# Designing an antibody against a DUF1922 domain-containing protein

The target, a DUF1922 domain-containing protein from a Nitrososphaeria archaeon: MEVKALRREYKIVSCPNCGHLQITFAELSFTCYGCGKKNYVSSKYVLYRSENQEDARAMLLSLKMKKACKL

The starting antibody Fv, with each chain numbered sequentially: VH: QVQLVQSGAEVKKPGSSVKVSCKASGYTFTSHSINWVRQAPGQGLEWMGWIYPRLGIKYYNPKFKGRVTITADKSTSTAYMELSSLRSEDTAVYYCARSPNWNTFYYWGQGTTVTVSS VL: DIVMTQSPDSLAVSLGERATINCRSSQSLRVDEEDDALEWYQQKPGQPPKLLIYKASTRASGVPDRFSGSGSGTDFTLTISSLQAEDVAVYYCFHNFDLPLTFGGGTKVEIK

Folding the sequences together gives this model.
Amino acid sequence: MEVKALRREYKIVSCPNCGHLQITFAELSFTCYGCGKKNYVSSKYVLYRSENQEDARAMLLSLKMKKACKL
Amino acid sequence: QVQLVQSGAEVKKPGSSVKVSCKASGYTFTSHSINWVRQAPGQGLEWMGWIYPRLGIKYYNPKFKGRVTITADKSTSTAYMELSSLRSEDTAVYYCARSPNWNTFYYWGQGTTVTVSS
Amino acid sequence: DIVMTQSPDSLAVSLGERATINCRSSQSLRVDEEDDALEWYQQKPGQPPKLLIYKASTRASGVPDRFSGSGSGTDFTLTISSLQAEDVAVYYCFHNFDLPLTFGGGTKVEIK
């Protein structure tokens, strides 16, 4: 019997309702921590994906910075 | 083992600049971000900015109004923080630190004391 | 900017007793389904800070089991289950959720 390691894909998603940026490793749906709405994981909301959690976190902060500068 | 070794203490006059180095060893330099944090005498910790060399990402705390520049030299595994237009309130210990990430240890440099006085 | 509010400002605890430090963020630090972007640091006089806890509850390597982190969202707690003499320090919470990154004001822990 073989025990398989858990593999995660960390996705940076933009909430279609409020624009909040967050990471999800869910494949089907995510709950926005900005507005509370549940959304399907769709390629049009995904801005970045990586199996490297540190890369995803660094990119999230960078994308939040770019968004803040445009506002 | 991971080490962050900073450049030595500096005494500076108001209006000048200081550049503190942070030499990293014991890990793949580009795979982790380097943060700069300072602590004025008797005060708490204040984040200044960071650089993530793998993706070429950096950010400066806007509190410093463009006075901070953070760079990295991959060939020497060294990060630098430069603070310009020094004021007496910039007197502090300046630390470099490798950012925590979800699967690695976090390490701090020994600190660099910068004294700004006329 | 996310404000990190620690309480109490100082704490005196008898050796072997429990110390509890609270940290509140002005907004949720939840990064994904599992993790909050909240860390705890220990700083002793004349030394750089030392990471104790990351992801709100994960102990850093080499940190004794008496240190534990709990909470999620906006309310977080550092607990020292049985205070030792070497635990006298200032403790800071810190978030890496959004820019700029900020520390709490610190909590000084002393022996009663």
């Amino acid at each position: 019997m073989e025990v398989k390691a858990l593999r995660r894909e960390y996705k940076i998603v933009s909430c279609p309702n409020c624009g909040h940026l967050q990471i999800t490793f869910a494949e089907l749906s995510f709950t926005c921590y900005g507005c509370g709405k549940k959304n399907y994981v769709s390629s049009k909301y995904v801005l970045y994906r990586s199996e490297n959690q540190e890369d995803a976190r660094a990119m999230l902060l960078s994308l939040k910075m770019k968004k803040a500068c445009k506002l | 083992q991971v080490q962050l070794v900073q450049s030595g203490a500096e005494v500076k006059k108001p209006g000048s600049s200081v550049k503190v180095s942070c030499k990293a060893s014991g890990y793949t330099f580009t795979s982790h971000s380097i943060n700069w944090v300072r602590q004025a005498p008797g005060q708490g910790l204040e984040w200044m900015g960071w650089i993530y060399p793998r993706l070429g990402i950096k950010y400066y705390n806007p509190k410093f109004k463009g006075r901070v520049t953070i760079t990295a030299d991959k060939s020497t595994s060294t990060a630098y923080m430069e603070l310009s237009s020094l004021r007496s309130e910039d007197t502090a210990v300046y630390y470099c630190a490798r950012s925590p990430n979800w699967n690695t240890f976090y390490y701090w440099g020994q600190g660099t004391t910068v004294t700004v006085s006329s | 900017d996310i404000v990190m509010t620690q309480s109490p400002d100082s704490l005196a605890v008898s050796l072997g007793e429990r110390a509890t430090i609270n940290c509140r963020s002005s907004q949720s630090l939840r990064v994904d389904e599992e993790d909050d972007a909240l860390e705890w640091y220990q700083q002793k006089p004349g030394q750089p800070p030392k990471l104790l806890i990351y992801k709100a509850s994960t102990r850093a390597s080499g940190v004794p089991d008496r240190f534990s982190g709990s909470g999620s969202g906006t309310d977080f707690t550092l607990t020292i289950s049985s205070l030792q003499a070497e635990d006298v320090a200032v403790y800071y919470c810190f978030h890496n959720f959004d820019l700029p990154l900020t520390f709490g004001g610190g909590t000084k822990v002393e022996i009663k």

Every structure and outcome here comes from a prediction model, and none was measured in an experiment.

## 1. Heavy Trp102→Tyr and light Asn96→Thr

What happens when both CDR3 loops receive a smaller side chain?

Result: The mutant ranks better than the start and becomes the current lead. Heavy Trp102 lies against target Gln53 and Arg57, whereas tyrosine rests on Gln53 and hydrogen-bonds to it. Light Thr96 gives up the asparagine's hydrogen bonds to target Arg57 and only grazes Leu61. A ring with a polar tip may suit this polar helix face, though neither mutation is tested alone.

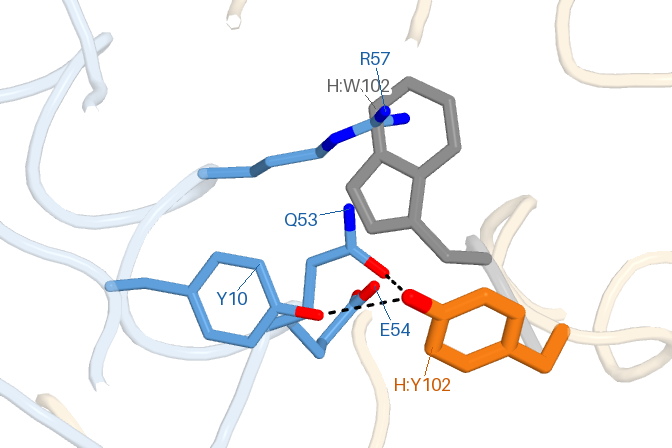
Heavy Trp102→Tyr near target Gln53, Glu54 and Arg57, with the old side chain gray, the new one orange and target residues blue. Dashes in these pictures mark polar contacts in a single prediction; the description keeps to bonds found in a majority of the models.

## 2. Light Asp35→Glu and Asp98→Glu

Does it matter if acidic side chains in CDR-L1 and CDR-L3 grow by one carbon?

Result: The ranking is about the same, so the lead is kept. Light Glu35 trades a hydrogen bond to target Gln53 for a salt bridge with Arg57. Light residue 98 skims target Leu61 and Lys64 either way, and the backbone of light Phe97 gains a hydrogen bond to Lys64. These contacts bring no clear net benefit.

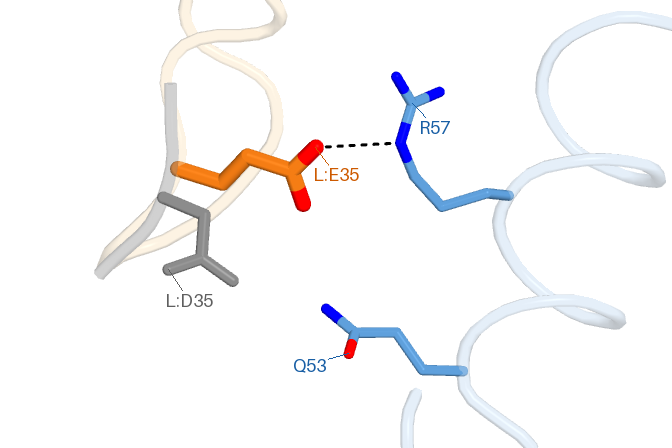
Light Asp35→Glu with target Gln53 and Arg57.

## 3. Heavy Ser33→Lys, Tyr52→Asp and Leu55→Phe, with light Asp32→Pro

How does the interface respond to changes across CDR-H1, CDR-H2 and CDR-L1?

Result: This mutant ranks far worse. The model cannot place it reliably, so only the old contacts offer clues. Heavy Tyr52 covers target Glu54, Asp55 and Ala58 and hydrogen-bonds to Asp55; aspartate would put a negative charge beside two acids. Proline could also distort the loop where light Asp32 meets target Ile23, Phe25 and Tyr33.

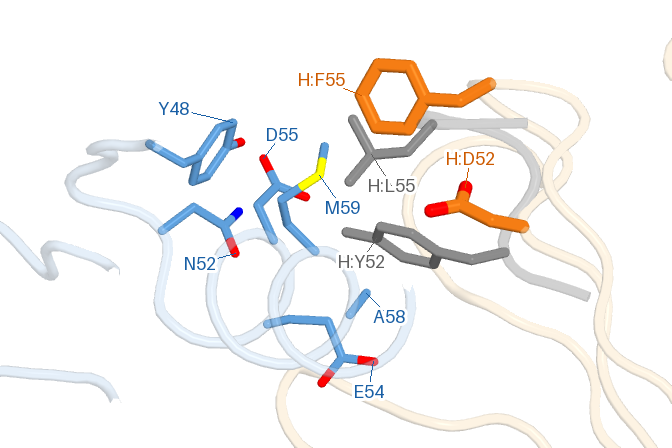
Heavy Tyr52→Asp and Leu55→Phe, overlaid on the earlier pose, near target Glu54, Asp55 and Ala58.

## 4. Heavy Ile34→Val and light Asp35→Glu

What does the longer CDR-L1 acid do when paired with a trimmed CDR-H1 residue?

Result: Predicted binding is essentially unchanged, and neither mutation is kept. Heavy residue 34 makes no lasting target contact in either form. Light Glu35 now retains the hydrogen bond to target Gln53 while adding the Arg57 salt bridge. An attractive charge pair need not improve a design.

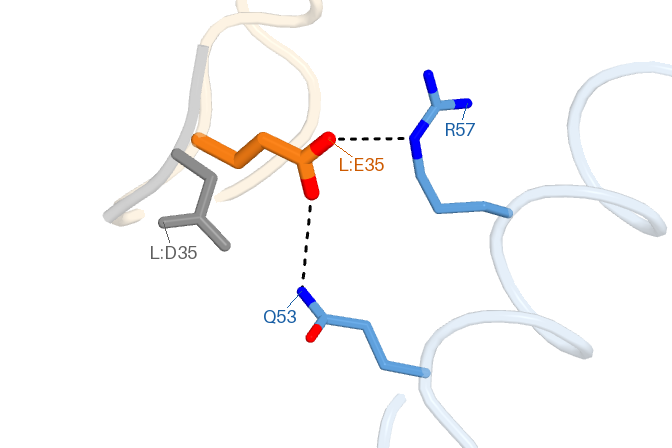
Light Asp35→Glu shown with target Gln53 and Arg57.

## 5. Heavy Ser31→Glu and Leu55→Met, with light Asp35→Asn and Asp98→His

What follows when the heavy chain gains an acid and the light chain loses two?

Result: The mutant is less likely to bind, by the model, and its position on the target is uncertain. Heavy Ser31 sits at the edge of target Glu54, where a glutamate could be repelled. The light mutations remove negative charge near target Arg57 and Lys64, and methionine replaces the leucine resting on target Asp55. Any of these could contribute.

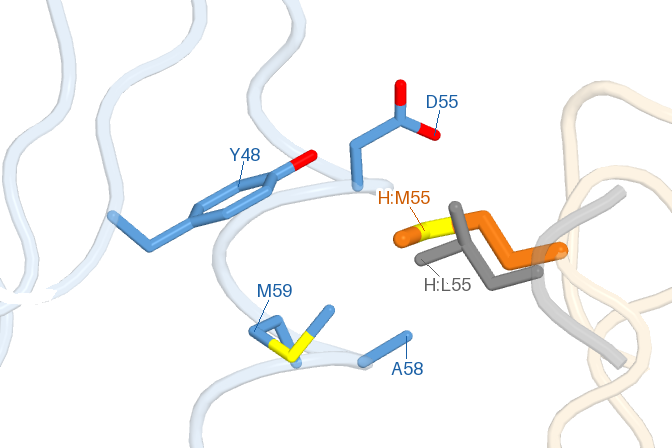
Heavy Leu55→Met near target Tyr48, Asp55, Ala58 and Met59.

## 6. Heavy Ile57→Leu, with light Asp32→Ser, Asp35→Glu and Leu99→Phe

How do hydrophobic swaps in CDR-H2 and CDR-L3 combine with changes in CDR-L1?

Result: The design is predicted to bind more tightly, and all four mutations enter the current lead. Heavy Leu57 still lies on target Ala58 and Ser62, while light Phe99 offers a broader surface to target Leu61. Light Ser32 lets go of target Phe25 but keeps its Ile23 contact and backbone hydrogen bond to Tyr33. Light Glu35 exchanges target Gln53 for the Arg57 salt bridge. Since mutants 2 and 4 carry Glu35 without benefit, the gain probably involves the other mutations.

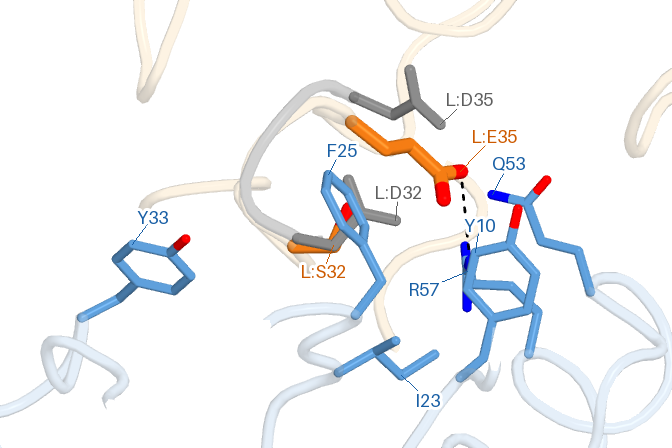
Light Asp32→Ser and Asp35→Glu with target Ile23, Phe25, Tyr33, Gln53 and Arg57.

## 7. Heavy His32→Arg and Tyr102→Arg, with light Thr96→His and Phe97→His

What do arginines in the heavy loops and histidines in CDR-L3 bring?

Result: The combination is computed to be unfavorable. In the current lead, heavy Tyr102 spans target Gln53, Glu54 and Arg57; arginine there finds no stable partner. Heavy Arg32 touches target Glu54 without the histidine's hydrogen bond. Light Thr96 hydrogen-bonds to target Arg57 in this lead, as does His96, and light His97 adds a bond to target Lys64. The heavy-chain losses seem to outweigh that gain.

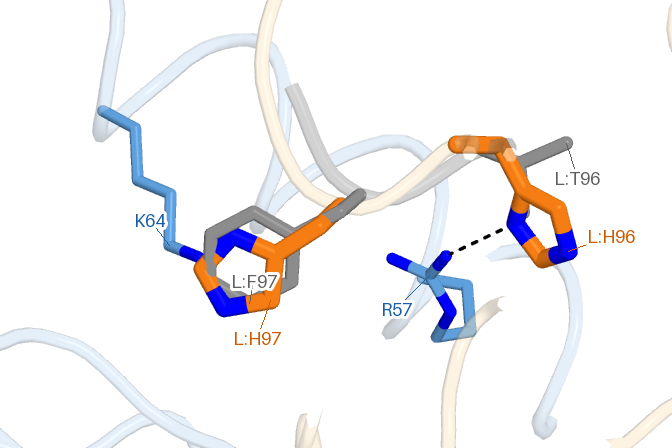
Light Phe97→His and Thr96→His with target Arg57 and Lys64.

## 8. Light Glu34→Tyr and Phe97→Tyr

How do tyrosines fare in CDR-L1 and CDR-L3?

Result: Predicted binding is much weaker. Light Tyr34 still lies against target Phe25 but cannot form the glutamate's salt bridge with Arg8. Its neighbors, light Ser32 and Glu33, lose their bonds to target Tyr33 and Phe25, respectively. Light Tyr97 keeps only the backbone bond to target Lys64. The acid at light 34 may help anchor its whole loop.

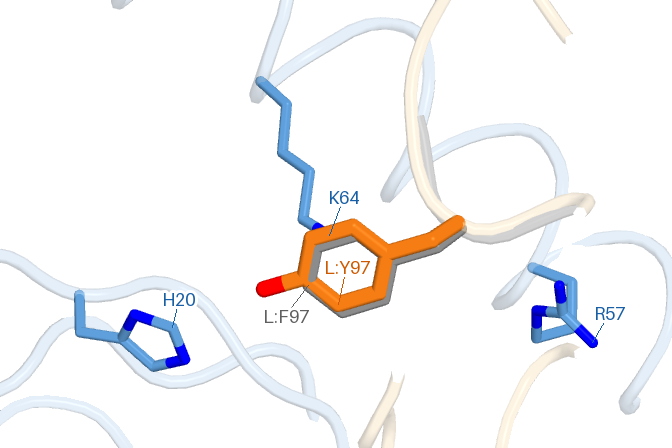
Light Phe97→Tyr near target His20, Arg57 and Lys64.

## 9. Light Glu33→Lys and Leu101→Asn

What comes of reversing a CDR-L1 charge and making a CDR-L3 residue polar?

Result: The mutant ranks worse. Light Glu33 nestles against target Thr24 and Phe25, hydrogen-bonding to the former and to the backbone of the latter. Lysine cannot accept such bonds and retains only a backbone link to target Tyr33. Light Val31 also loses its backbone pairing with target Ile23. Light Asn101 gives up just a faint contact with target Leu61, making Lys33 the likelier cause.

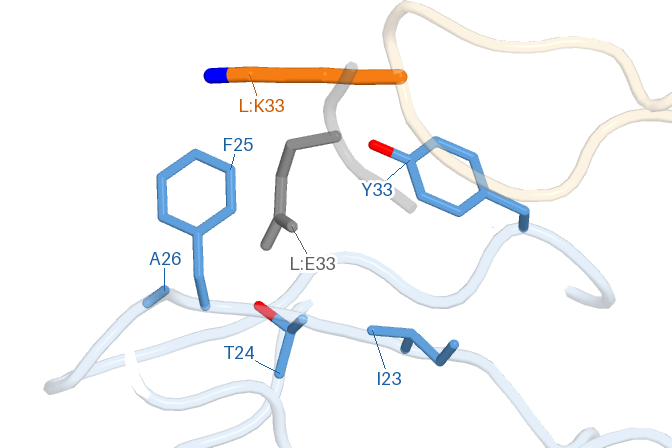
Light Glu33→Lys with target Ile23, Thr24, Phe25, Ala26 and Tyr33.

## 10. Light Thr96→Arg and Leu101→Lys

What is the effect of two positive charges in CDR-L3?

Result: They are predicted to diminish binding. Light Arg96 replaces the threonine's hydrogen bonds to target Arg57 with a close approach of like charges, and light Val31 loses touch with that arginine. Light Lys101 brushes target Leu61 much as leucine does. Repulsion is a plausible explanation.

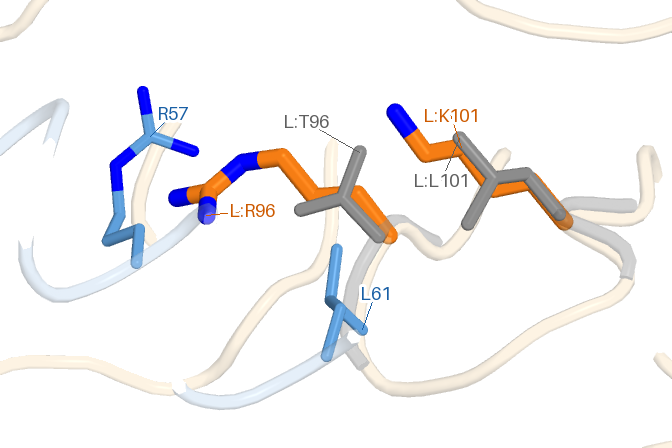
Light Thr96→Arg and Leu101→Lys with target Arg57 and Leu61.

## 11. Heavy Leu55→Thr and light Val31→Ile

What if a CDR-H2 side chain shrinks while one in CDR-L1 grows?

Result: The design ranks far below the current lead. Light Ile31 preserves the backbone pairing with target Ile23 and reaches Leu60 as well as Arg57. Heavy Thr55, however, loses the leucine's contact with target Asp55, and heavy His32 and Ser33 lose their bonds to target Glu54. A looser heavy-chain grip may be responsible, though either mutation could cause it.

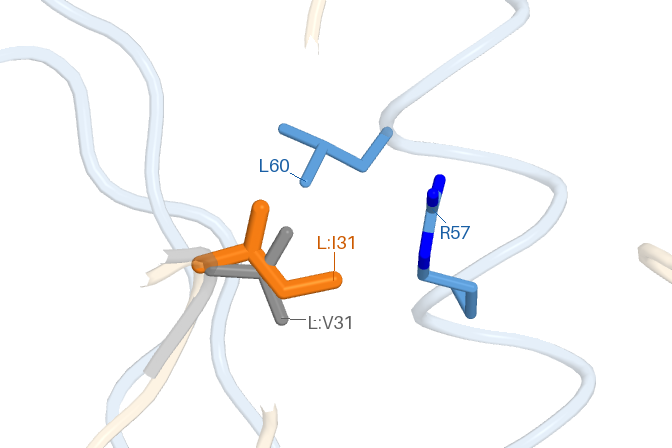
Light Val31→Ile with target Arg57 and Leu60.

## 12. Heavy Trp50→Asp and Tyr102→Met

What happens when aromatic rings in CDR-H2 and CDR-H3 are replaced?

Result: By the model, binding becomes far less likely, and no dependable complex emerges. Heavy Trp50 covers target Ala58, a small nonpolar surface ill suited to aspartate. Methionine lacks both the flat ring and the hydroxyl that heavy Tyr102 presents to target Gln53, Glu54 and Arg57. The two effects cannot be separated.

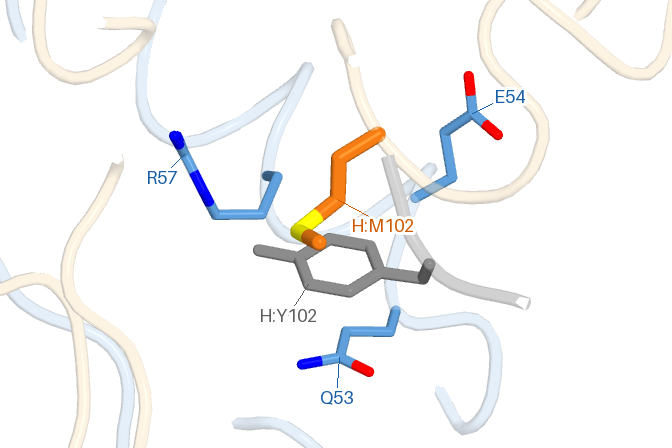
Heavy Tyr102→Met, overlaid on the earlier pose, with target Gln53, Glu54 and Arg57.

## 13. Light Val31→Asp and Phe97→Val

How does the design take an acid in CDR-L1 and a smaller hydrophobic residue in CDR-L3?

Result: The pair is computed to be strongly unfavorable. Light Asp31 loses both the backbone pairing with target Ile23 and the contact with Arg57. Light Val97 leaves target Lys64 and merely grazes Leu61. Neighboring CDR-L1 contacts disappear too, suggesting that even backbone bonds depend on side chains holding a loop in place.

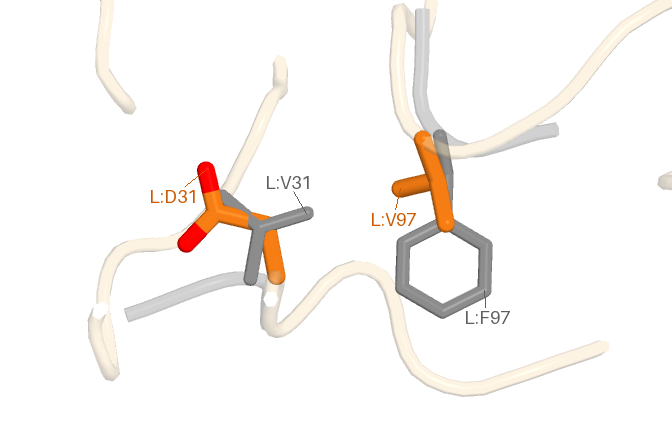
Light Val31→Asp and Phe97→Val, with the old binder overlaid on the new pose and no target residue near enough to draw.

## 14. Heavy Asn101→Arg and light Glu34→Asp

What do a positive charge in CDR-H3 and a shorter acid in CDR-L1 do together?

Result: They are predicted to boost binding, and the mutant becomes the current lead. Heavy Arg101 lies against target Glu54, which asparagine only skims, although it also approaches the positive Arg57. Light Asp34 keeps the salt bridge with target Arg8 and the Phe25 contact. Light Glu35 and Lys55 both gain hydrogen bonds to target Gln53. The shorter acid may seat its loop better, but the credit belongs to the pair.

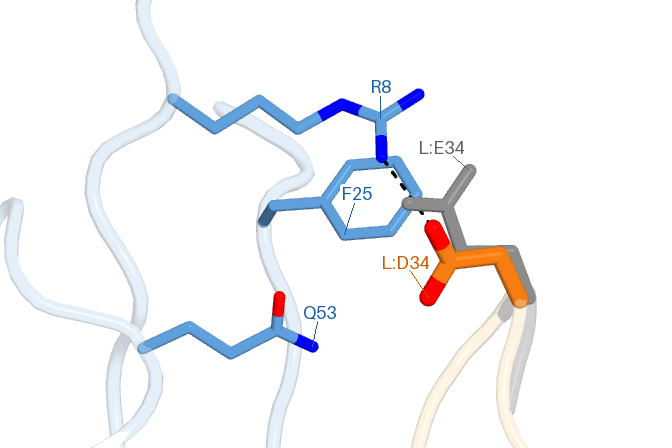
Light Glu34→Asp with target Arg8, Phe25 and Gln53.

## 15. Heavy Tyr102→Phe and light Thr96→Met

What if each CDR3 loop gives up a hydroxyl group?

Result: The mutant is predicted to bind far more weakly. Heavy Tyr102 now hydrogen-bonds to the backbone of target Gln53 and Glu54; phenylalanine cannot, and only leans on Gln53. Light Met96 keeps the backbone bond to target Arg57 but loses the side-chain one. One or both hydroxyls appear to matter.

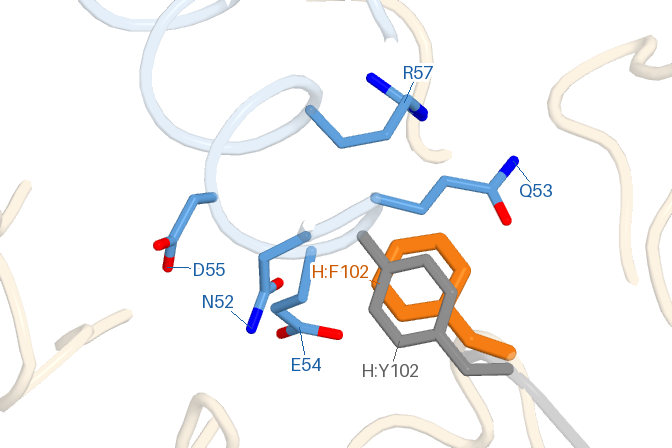
Heavy Tyr102→Phe near target Gln53, Glu54 and Arg57.

## 16. Heavy His32→Tyr and light Arg30→Lys

How does the model treat ring-for-ring and base-for-base swaps in the CDR1 loops?

Result: The ranking falls sharply. Heavy Tyr32 loses what is by now only a light touch on target Glu54, and light Lys30 lies against target Tyr33 as arginine does. These small contact changes do not explain so large a drop.

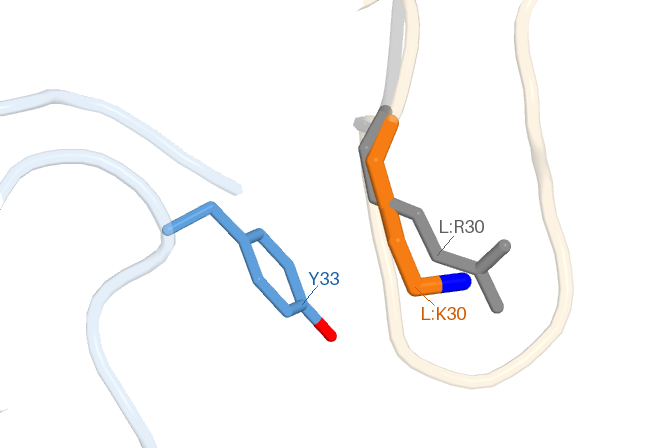
Light Arg30→Lys with target Tyr33.

## 17. Heavy Asn103→Gln and light Asp98→Glu

What does one extra carbon in each CDR3 loop change?

Result: This mutant ranks worse. Heavy Gln103 gains a faint contact with target Leu61, while light Glu98 sits more loosely on target Lys64 than aspartate does. Heavy Arg101 leaves target Glu54, and light Glu35 and Lys55 lose their bonds to target Gln53. Mutant 2 tolerates Glu98, which hints at Gln103 as the cause, though the background differs.

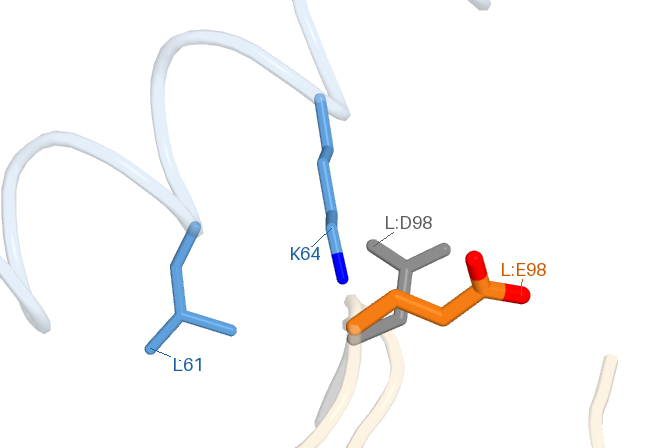
Light Asp98→Glu with target Leu61 and Lys64.

## 18. Heavy Leu55→Tyr and Ser99→Asp, with light Glu35→Leu and Phe99→Tyr

What follows when an acid is added to CDR-H3, another leaves CDR-L1, and two tyrosines appear?

Result: The design is computed to bind much more weakly, with no trustworthy placement on the target. Heavy Ser99 hydrogen-bonds to target Glu54, which would probably repel aspartate. Light Leu35 cannot reproduce the polar bonds to target Gln53 and Arg57. The tyrosines replace residues resting on target Asp55 and Leu61, and their share of the loss is unknown.

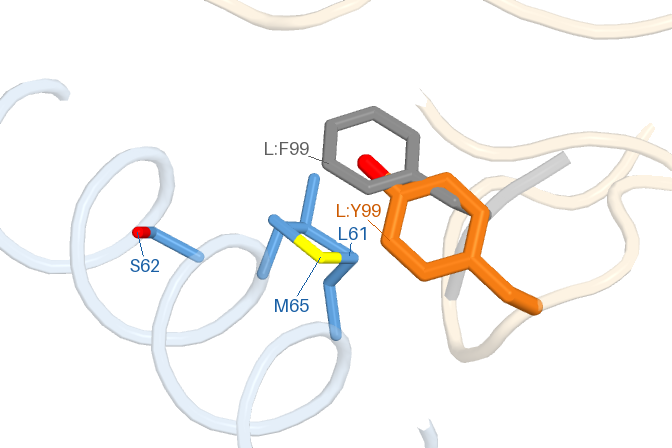
Light Phe99→Tyr near target Leu61, Ser62 and Met65.

## The final design and what this target wants

Mutant 14 is the best design overall, ranking far better than the start with a confidently predicted interface. It carries heavy Ile57→Leu, Asn101→Arg and Trp102→Tyr, plus light Asp32→Ser, Glu34→Asp, Asp35→Glu, Asn96→Thr and Leu99→Phe.

Its sequence: VH: QVQLVQSGAEVKKPGSSVKVSCKASGYTFTSHSINWVRQAPGQGLEWMGWIYPRLGLKYYNPKFKGRVTITADKSTSTAYMELSSLRSEDTAVYYCARSPRYNTFYYWGQGTTVTVSS VL: DIVMTQSPDSLAVSLGERATINCRSSQSLRVSEDEDALEWYQQKPGQPPKLLIYKASTRASGVPDRFSGSGSGTDFTLTISSLQAEDVAVYYCFHTFDFPLTFGGGTKVEIK

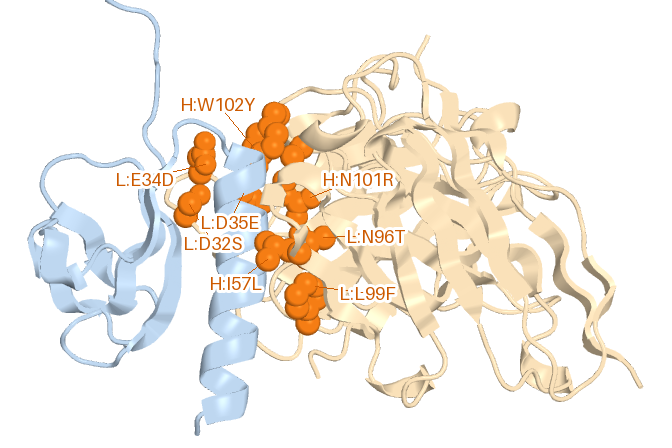
The final complex, with the target pale blue, the binder pale orange and side chains that differ from the start as orange spheres.

Along the target helix from Gln53 to Met65, the predictions favor polar partners at one end and hydrophobic cover farther along. Heavy Tyr102 supplies a ring and hydroxyl for target Gln53 and Glu54. Heavy Ser99 and Arg101 meet target Glu54, and heavy Tyr52, Arg54 and Leu55 surround target Asp55. Target Arg57 takes an acid at light 35 and a small polar residue at light 96. Heavy Trp50, Leu57 and Tyr59 and light Phe99 cover target Ala58, Met59, Leu61 and Met65, while light Phe97 holds its backbone against target Lys64.

At the neighboring strand and loops, the model favors light Val31 pairing with target Ile23, light Glu33 bonding to target Thr24 and Phe25, and an acid at light 34 facing target Arg8.

Because mutations come in groups, the warnings are inferences. The predictions disfavor acids beside target Glu54 and Asp55, a positive charge at light 33 or 96, and stripping the rings or hydroxyls from central contacts. Even conservative swaps can be costly when the loops are already well seated.